Engineer: This site on a haloacid dehalogenase-like hydrolase from Pseudomonadota mixes acidic and basic side chains with exposed nonpolar ones. How does a 77-residue minibinder satisfy them all?

The target: MPRLTSGAIVGIDFDNTIISYDHLILAAAIRQDLVSEDAVANKKTLRDAIRLLPNGEVHWQKIQAEVYGPEIAGAELIAGVSQFLTRCGVAGVKLYIVSHKTTVANYDTTNTNLRDAAMAWIESRDLFSKSGGSLVSEQVNFAMTLEEKVARIETLGCSYFIDDLTEVFDHPQFPSGVEKMLLDRSRPASAPTSGAFANWYDITDYLLGDD

The starting binder: QYRKRYQVVVHKYGYFKDGVLVTQTIITIYPEDSDDDNDNDPPIVIIISNDPDANGYPPPNRIMLSVEMFEIEVEVE

Predicted starting complex, target first:
């Protein structure tokens, strides 16, 4: 019997959980001669390498501003999200996106609203349609602070929350009744550990069962 | 009582101003994974220099003398 049934509520982080900036970051870093063409398209690796450069603190913030804002259209949907959304629609599961995201990026000269950019990207990838009504635009929640994000997860009545970062789970006010699900795409796919998943297919099997 | 993690990057620069060597250390403190969350939480920037007027980024003629990156944990009540 699957863990999710009709009327279940799942909250999901957005950045690096649903959307990946890895290739946009790599492309921007190569164009600016900040990393080699052979660098791996991995946000953390690229960020750490760039931060070590002269003026690395500025270089990184400018790249982040570019890829999260005006260039977001090129960001990729993480593998397995489409299948998860479709399966949730069939099962009648309710989905919320809860994202800690401000409105303007530091060093952005284009005056791009980051929340508007995220919404436009979600629409461009047909995520609402793919979810079959499980996720609609009113179910996307942006929070200015981590505390606001944690409070929203509780208020929305989530039974599960999926995030790529542990900071939300480690917050003292994280609701005790919400199952913590860590997406860690750097882990080997063959060995799930308690509460950590290497990919969306394993998350889907865990919550909705094998097809 | 939980612990917050930070990434700390320390850049040390040198350059000449009116024939005098200026050293400028820029300490940038990033909350772990803050880059995903928002731009209203910019890193904490601390500037240390033998020139009291060195309160921004060093000029283009600077050289980087050293750079270090490490993590720290701070207990938060």
């Amino acid at each position: 019997m699957p863990r999710l049934t009709s009327g279940a509520i799942v909250g999901i982080d957005f950045d690096n959980t649903i959307i990946s900036y890895d290739h946009l970051i790599l492309a921007a870093a190569i164009r600016q001669d900040l990393v080699s063409e052979d660098a791996v398209a991995n946000k953390k690796t690229l960020r750490d390498a760039i931060r070590l450069l002269p003026n690395g603190e500025v270089h990184w913030q400018k790249i982040q501003a570019e890829v999260y804002g005006p260039e977001i259209a090129g960001a990729e949907l993480i593998a397995g999200v489409s299948q998860f959304l479709t399966r949730c629609g069939v099962a009648g599961v309710k989905l919320y996106i809860v994202s800690h995201k401000t409105t303007v990026a530091n060093y952005d000269t284009t005056n791009t609203n980051l929340r508007d950019a995220a919404m436009a990207w979600i629409e461009s990838r047909d995520l609402f349609s793919k979810s079959g009504g499980s996720l609609v635009s009113e179910q996307v929640n942006f929070a200015m602070t981590l505390e606001e994000k944690v409070a929203r997860i509780e208020t929305l009545g989530c039974s599960y929350f999926i995030d790529d970062l542990t900071e939300v789970f480690d917050h003292p006010q994280f609701p005790s009744g919400v199952e913590k699900m860590l997406l860690d795409r750097s882990r080997p796919a063959s060995a799930p550990t308690s509460g950590a998943f290497a990919n969306w297919y394993d998350i889907t099997d865990y919550l909705l069962g094998d097809d | 009582q939980y612990r917050k993690r930070y990434q700390v990057v320390v850049h040390k620069y040198g350059y000449f101003k009116d024939g005098v060597l200026v050293t400028q250390t820029i300490i940038t403190i990033y909350p772990e994974d803050s880059d995903d969350d928002n731009d209203n939480d910019p890193p904490i920037v601390i500037i240390i220099s033998n020139d009291p007027d060195a309160n921004g980024y060093p000029p283009p003629n600077r050289i980087m003398l050293s750079v270090e990156m490490f993590e720290i944990e701070v207990e938060v009540e």

Analyst: Its strands lie along the target's Asp48 to Glu57, while a helix and acidic loop reach toward the target's Lys43 and His100. All structures and outcomes here come from computation, not measurement.

Engineer: Take the binder with serine in place of Asp36, histidine in place of Asn38 and glutamine in place of Met64. Asp36 pairs with the target's Lys43, Asn38 grazes its Thr102, and Met64 rests on its Pro54. Better, worse or the same?

Analyst: Predicted to be worse. Gln64 keeps the proline contact, but Ser36 gives up the salt bridge and His38 finds no partner. The binder's Asp39 takes over the target's Lys43, while its Asp35 loses the target's Arg51, so disturbed charge pairing may contribute.

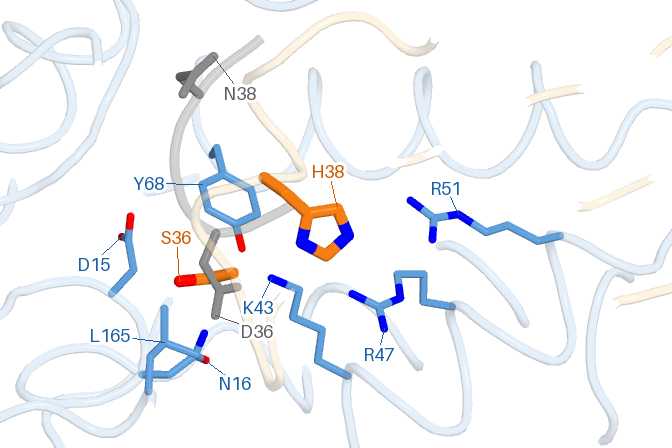
Serine in place of Asp36 and histidine in place of Asn38 near the target's Lys43 and Arg47, with old side chains gray, new ones orange and target residues blue. These views use one predicted model apiece and draw its polar contacts as dashes; the text goes by what most predictions agree on, which may be fewer bonds.

Engineer: Imagine the starting binder with valine in place of Asn38 and glycine in place of Asp39, whose backbone hydrogen-bonds to the target's Thr102. How does affinity compare?

Analyst: Predicted affinity is higher, making this the current lead. Gly39 makes only glancing contacts, but Val38 nestles against the target's Gln64, Tyr68, Ala105 and Leu114. Filling that patch or shedding a charge could explain the gain.

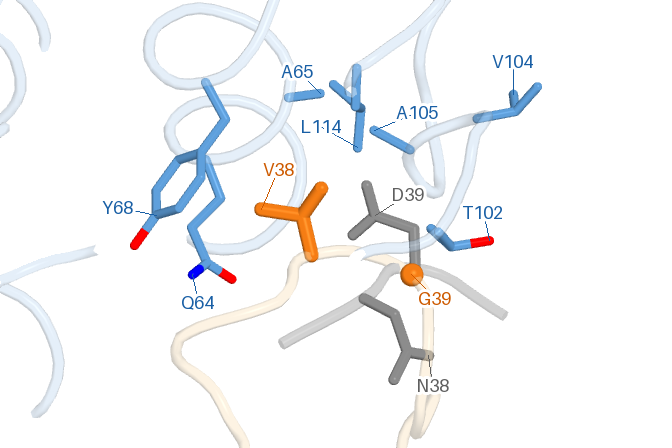
Valine in place of Asn38 and glycine in place of Asp39 near the target's Tyr68 and Thr102, with the old binder laid onto the new pose.

Engineer: Next come arginine in place of Val9, isoleucine in place of Val38 and asparagine in place of Pro43. Val9 touches the target's Arg51, Val38 that patch, and Pro43 the target's Gln61. Does it bind more tightly?

Analyst: No, far less tightly in the prediction, which yields no reliable pose. Arginine might repel the target's Arg51, but no mutation can be singled out.

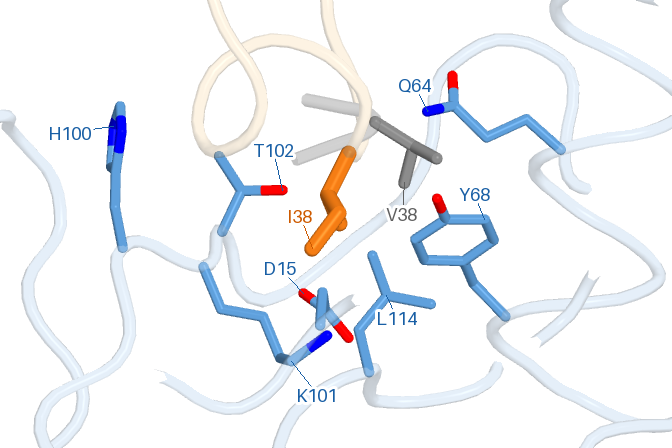
Isoleucine in place of Val38 near the target's Gln64, Tyr68 and Leu114.

Engineer: Is glutamine in place of Asp33, with glutamate in place of Asp36, better or worse? Asp33 skims the target's Leu165 to Glu167, and Asp36 now sits near its Asp13 and Asp164.

Analyst: Predicted to be about the same, so the current lead stays. Gln33 meets the target's His100, and Glu36 bonds to its Asn16 and Lys43. Lingering repulsion from the target's Asp164 may offset that.

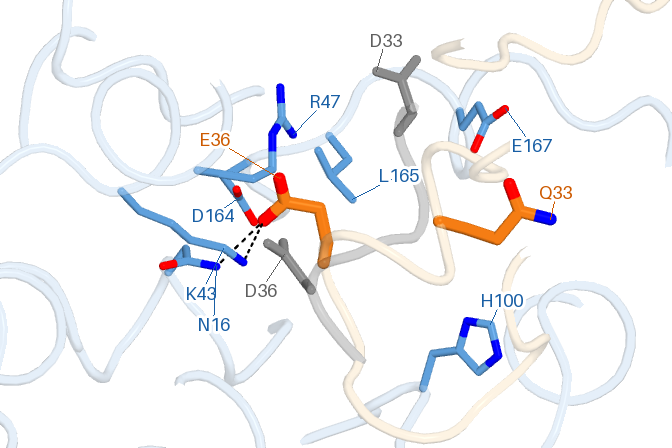
Glutamate in place of Asp36 and glutamine in place of Asp33 near the target's Lys43, His100 and Asp164.

Engineer: Suppose we have histidine in place of both Ser34 and Asp37, which just brush the target's Glu167 and His100, respectively. What happens to affinity?

Analyst: Computed affinity is roughly unchanged. His37 hydrogen-bonds to the target's His100 and leans on its Thr102, while His34 stays peripheral. Perhaps the new bond only replaces one to water.

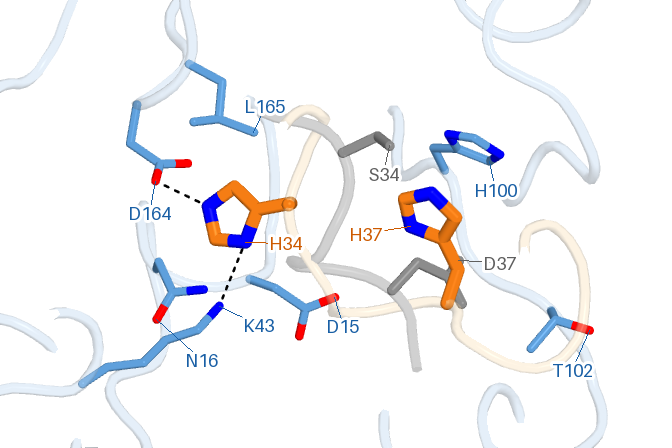
Histidine in place of Asp37 and Ser34 near the target's His100, Thr102 and Leu165.

Engineer: What about phenylalanine in place of His11 and lysine in place of Arg62? His11 hydrogen-bonds to the target's backbone at Arg51 and Leu53, and Arg62 grazes its Pro54 and Asn55. Tighter?

Analyst: No, less tight, as modelled. Phe11 lies against the target's Leu52 to Pro54, Lys62 makes no lasting contact, and the binder's Tyr13 loses its hold. Phenylalanine's ring cannot replace histidine's hydrogen bonds, which probably matters.

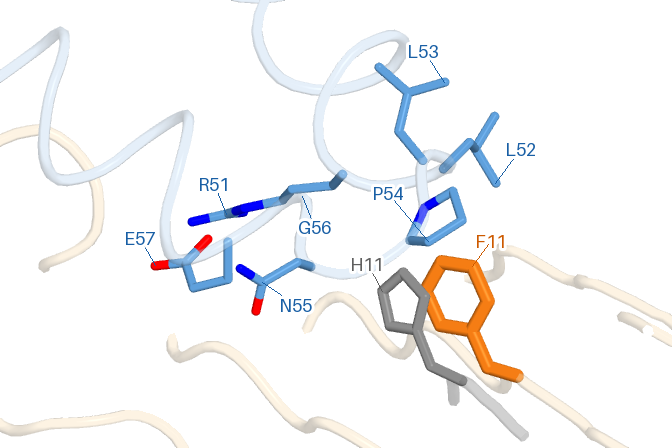
Phenylalanine in place of His11 beside the target's Arg51 to Pro54.

Engineer: Consider glutamate in place of Thr28, which touches the target's Glu57, and phenylalanine in place of Met64, which covers its Pro54. Better or worse?

Analyst: Far worse, by prediction. Neither new residue holds a contact. Glutamate is plausibly repelled by the target's Glu57, and a rigid ring may fit less well than flexible methionine.

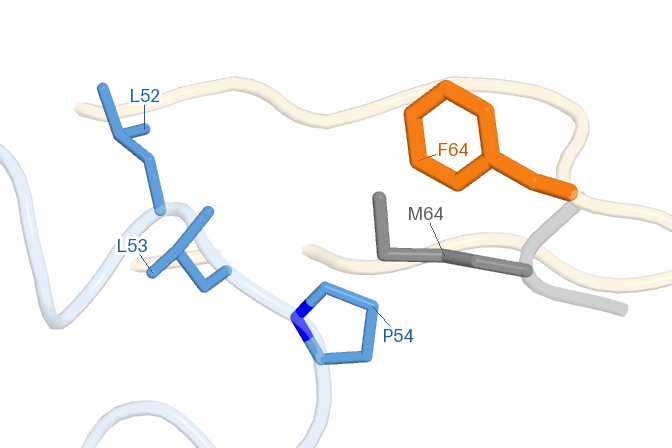
Phenylalanine in place of Met64 near the target's Leu52, Leu53 and Pro54.

Engineer: Picture leucine in place of Gln7 and glycine in place of Asp37. Gln7 hydrogen-bonds to the target's Asp48 and Arg51, and Asp37 lightly touches its His100. How does affinity compare?

Analyst: Expected affinity is much lower. Both replacements make only faint contact, and the binder's Val9, Thr28 and Pro43 lose their packing. Glutamine's amide can both donate and accept hydrogen bonds, so losing it is a likely cost.

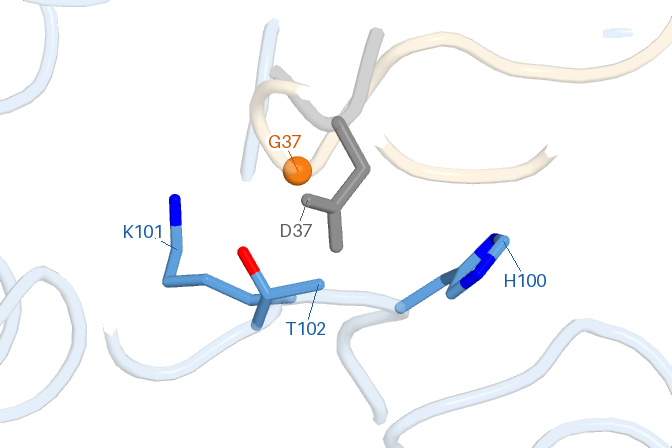
Glycine in place of Asp37 near the target's His100, Lys101 and Thr102.

Engineer: Does tyrosine in place of Gln7, with serine in place of Asp36 and asparagine in place of Met69, bind more tightly? Gln7 has those bonds, Asp36 neighbours target acids, and Met69 lies on the target's Asp48 and Leu52.

Analyst: No, less tightly in the model. Tyr7 forms neither bond, Ser36 touches the target's His100, and Asn69 retains only its Leu52. Position 7 again looks suited to an amide, though blame may be shared.

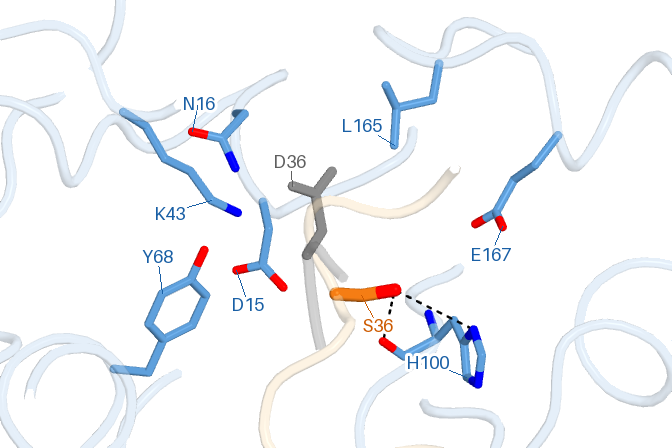
Serine in place of Asp36 near the target's Lys43 and His100.

Engineer: How does glycine in place of Glu32, with aspartate in place of Asn40, fare? Glu32 pairs with the target's Lys44, and Asn40 hydrogen-bonds to its His100 and Thr102.

Analyst: Predicted to be worse. The salt bridge disappears and Asp40 only skims those partners. Aspartate lacks asparagine's donor group, and glycine may loosen the helix.

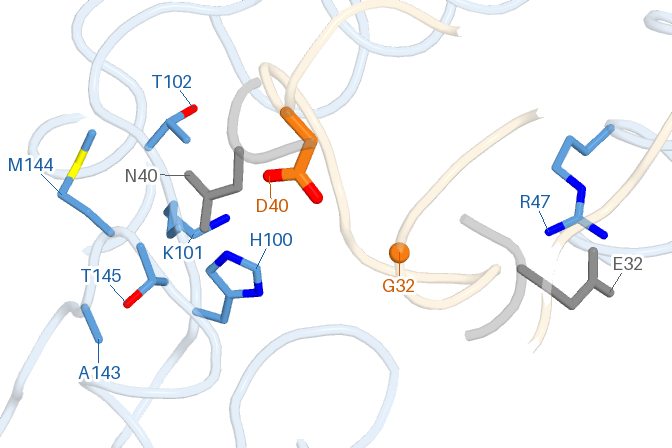
Aspartate in place of Asn40 and glycine in place of Glu32 near the target's Arg47, His100 and Thr102.

Engineer: Imagine alanine in place of Val9, asparagine in place of Tyr30 and tryptophan in place of Tyr57. The first two old residues touch the target's Arg51, and both tyrosines its Glu57. What of affinity?

Analyst: Comparable, as computed. Ala9 loses contact, but Asn30 hydrogen-bonds to the target's Arg51 and Glu57, and Trp57 to its Tyr107. Gains and losses may cancel, so the current lead stays.

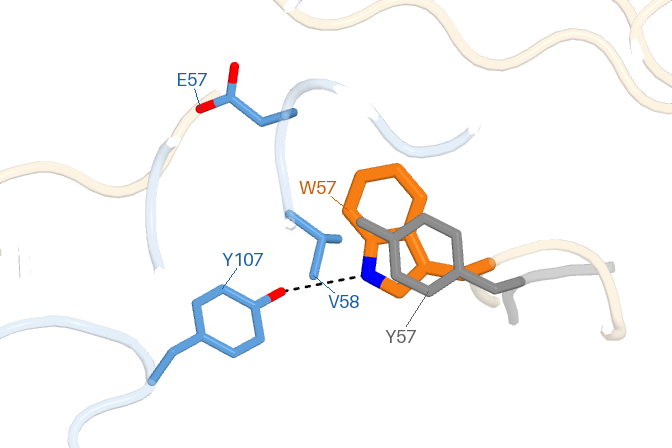
Tryptophan in place of Tyr57 near the target's Glu57, Val58 and Tyr107.

Engineer: Take glutamine in place of Val9, lysine in place of Asp37 and asparagine in place of Met64, which touch the target's Arg51, His100 and Pro54, respectively. Any tighter?

Analyst: No, predicted binding is far weaker, with no trustworthy pose to inspect. Turning two nonpolar contacts polar may hurt, as may the reversed charge.

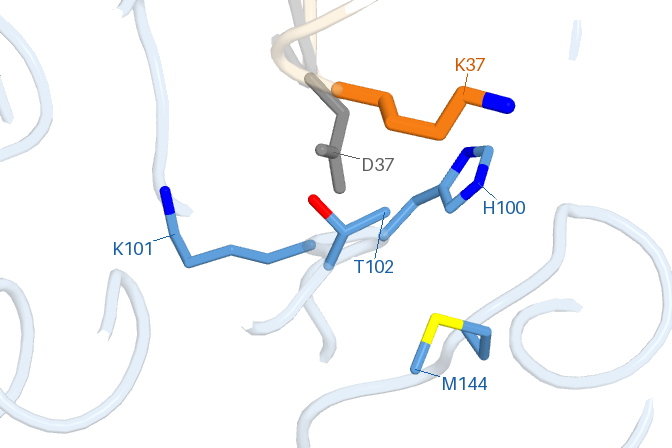
Lysine in place of Asp37 near the target's His100, Lys101 and Thr102.

Engineer: Is asparagine in place of Arg62, with phenylalanine in place of Met69, better or worse? Arg62 brushes the target's Asn55, and Met69 covers its Asp48 and Leu52.

Analyst: Predicted to be far worse. Asn62 has no partner, Phe69 hardly reaches the target's Leu52, and the binder's Gln7 loses both hydrogen bonds. The ring may unsettle the neighbouring strand.

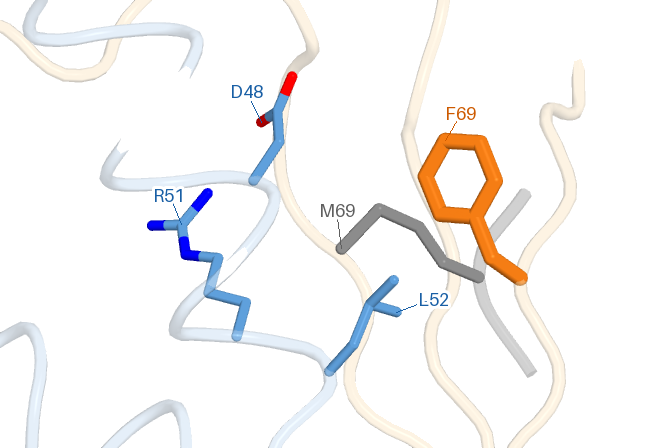
Phenylalanine in place of Met69 near the target's Asp48, Arg51 and Leu52.

Engineer: Picture phenylalanine in place of both Val38, on the target's Tyr68 patch, and Asn40, bonded to its His100 and Thr102. How does affinity compare?

Analyst: Modelled affinity is about level. Phe38 keeps valine's partners, while Phe40 trades hydrogen bonds for packing on the target's Met144. This region apparently has room for bulk without rewarding it.

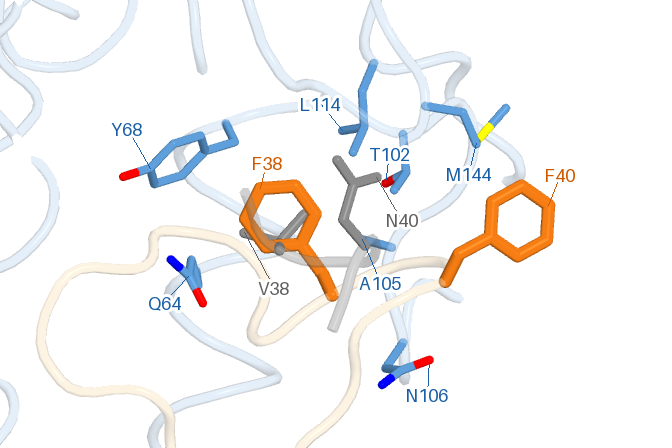
Phenylalanine in place of Val38 and Asn40 near the target's Tyr68, Leu114 and Met144.

Engineer: What about aspartate in place of Gly56 and alanine in place of Pro58? Neither old residue has a steady target contact. Does it bind more tightly?

Analyst: Yes, more tightly by prediction, and it becomes the current lead. Neither new residue holds a contact either, though the binder's Asn40 gains a bond to the target's His100 backbone. The contacts don't clearly explain the gain.

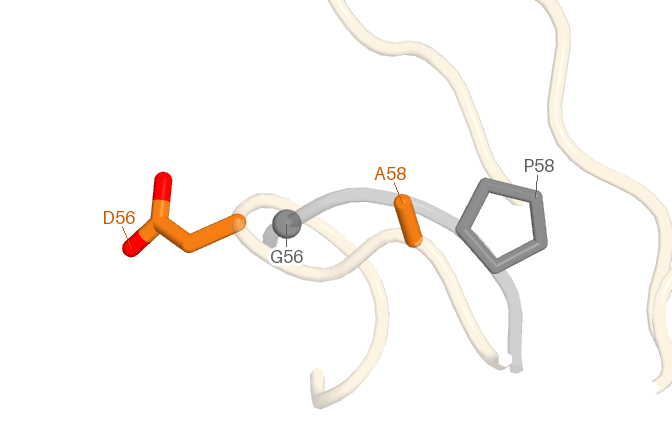
Alanine in place of Pro58 and aspartate in place of Gly56, with no target residue close enough to draw.

Engineer: Now take asparagine in place of Asp36 and aspartate in place of Asn40. Asp36 here grazes the target's Asp15 and Tyr68, and Asn40 bonds to its backbone at His100 and Thr102. Better or worse?

Analyst: Predicted to be worse. Asn36 touches only lightly, and Asp40 loses the backbone bonds. A charge without a good partner may explain both designs with aspartate at 40, though neither isolates it.

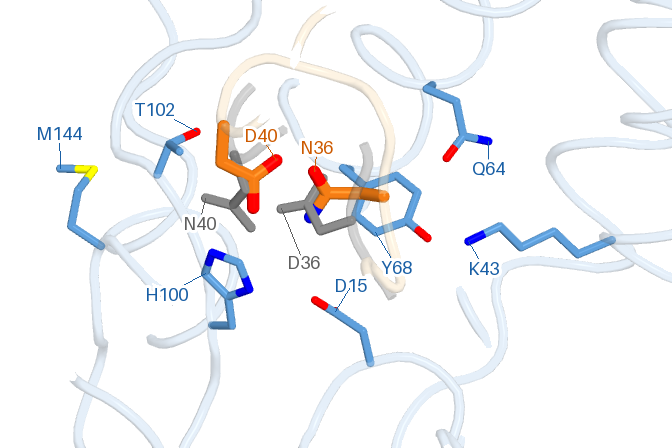
Asparagine in place of Asp36 and aspartate in place of Asn40 near the target's Lys43, His100 and Thr102.

Engineer: Imagine serine in place of Asp33, asparagine in place of Val38 and aspartate in place of Tyr57. Asp33 skims the target's Glu167, Val38 meets its Gln64, Ala105 and Asn106, and Tyr57 now lacks a partner. How does affinity compare?

Analyst: Predicted affinity is higher, giving a new current lead. Ser33's backbone bonds to the target's Glu167, and Asn38 to its Gln64 and Asn106, while Asp57 stays unengaged. The binder's Arg5 also reaches the target's Thr166. Asparagine made little contact at 38 initially, so its fit probably depends on the surrounding mutations.

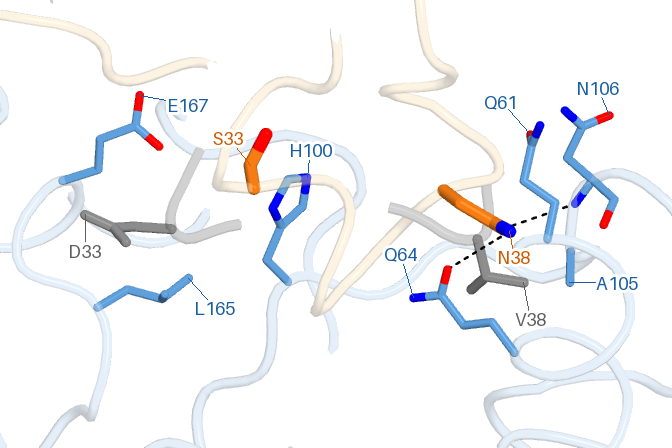
Asparagine in place of Val38 and serine in place of Asp33 near the target's Gln64, Asn106 and Glu167.

Engineer: Which design comes out best overall?

Analyst: That last one, predicted to bind far better than the start, with a confidently modelled interface. It carries Ser33, Gly39, Asp56, Asp57 and Ala58, with Asn38 restored.

Its sequence: QYRKRYQVVVHKYGYFKDGVLVTQTIITIYPESSDDDNGNDPPIVIIISNDPDANDDAPPNRIMLSVEMFEIEVEVE

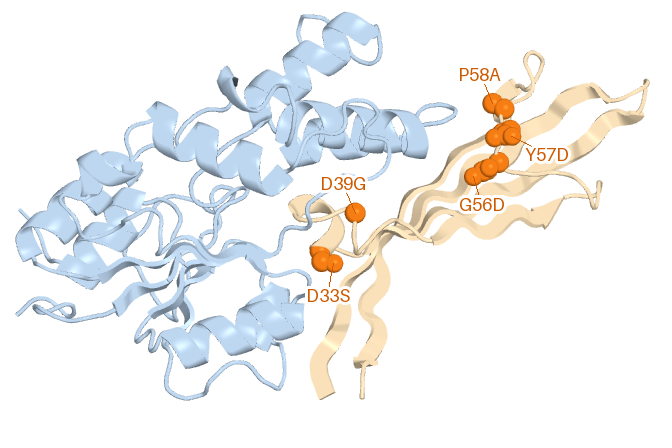
The final complex, target pale blue and binder pale orange, with side chains that differ from the start as orange spheres.

Engineer: So what does this target want from a binder?

Analyst: The predictions favor hydrogen-bonding side chains at binder positions 7 and 11, glutamine and histidine, facing the target's Asp48 to Leu53. They favor a small nonpolar residue at 9 and methionines at 64 and 69, over the target's Pro54 and Leu52. The binder's Asp35 pairs with the target's Lys43, Arg47 and Arg51, and an acid at 36 fares best despite nearby target acids. Position 38 accepts nonpolar or amide side chains, depending on context.

Designs fare worse with aspartate at 40, glutamate at 28, long polar residues at 9, glycine or lysine at 37, or replacements for Gln7, His11, Arg62 or either methionine. Those are the changes to avoid, though each comes with other mutations, so its individual cost remains an inference.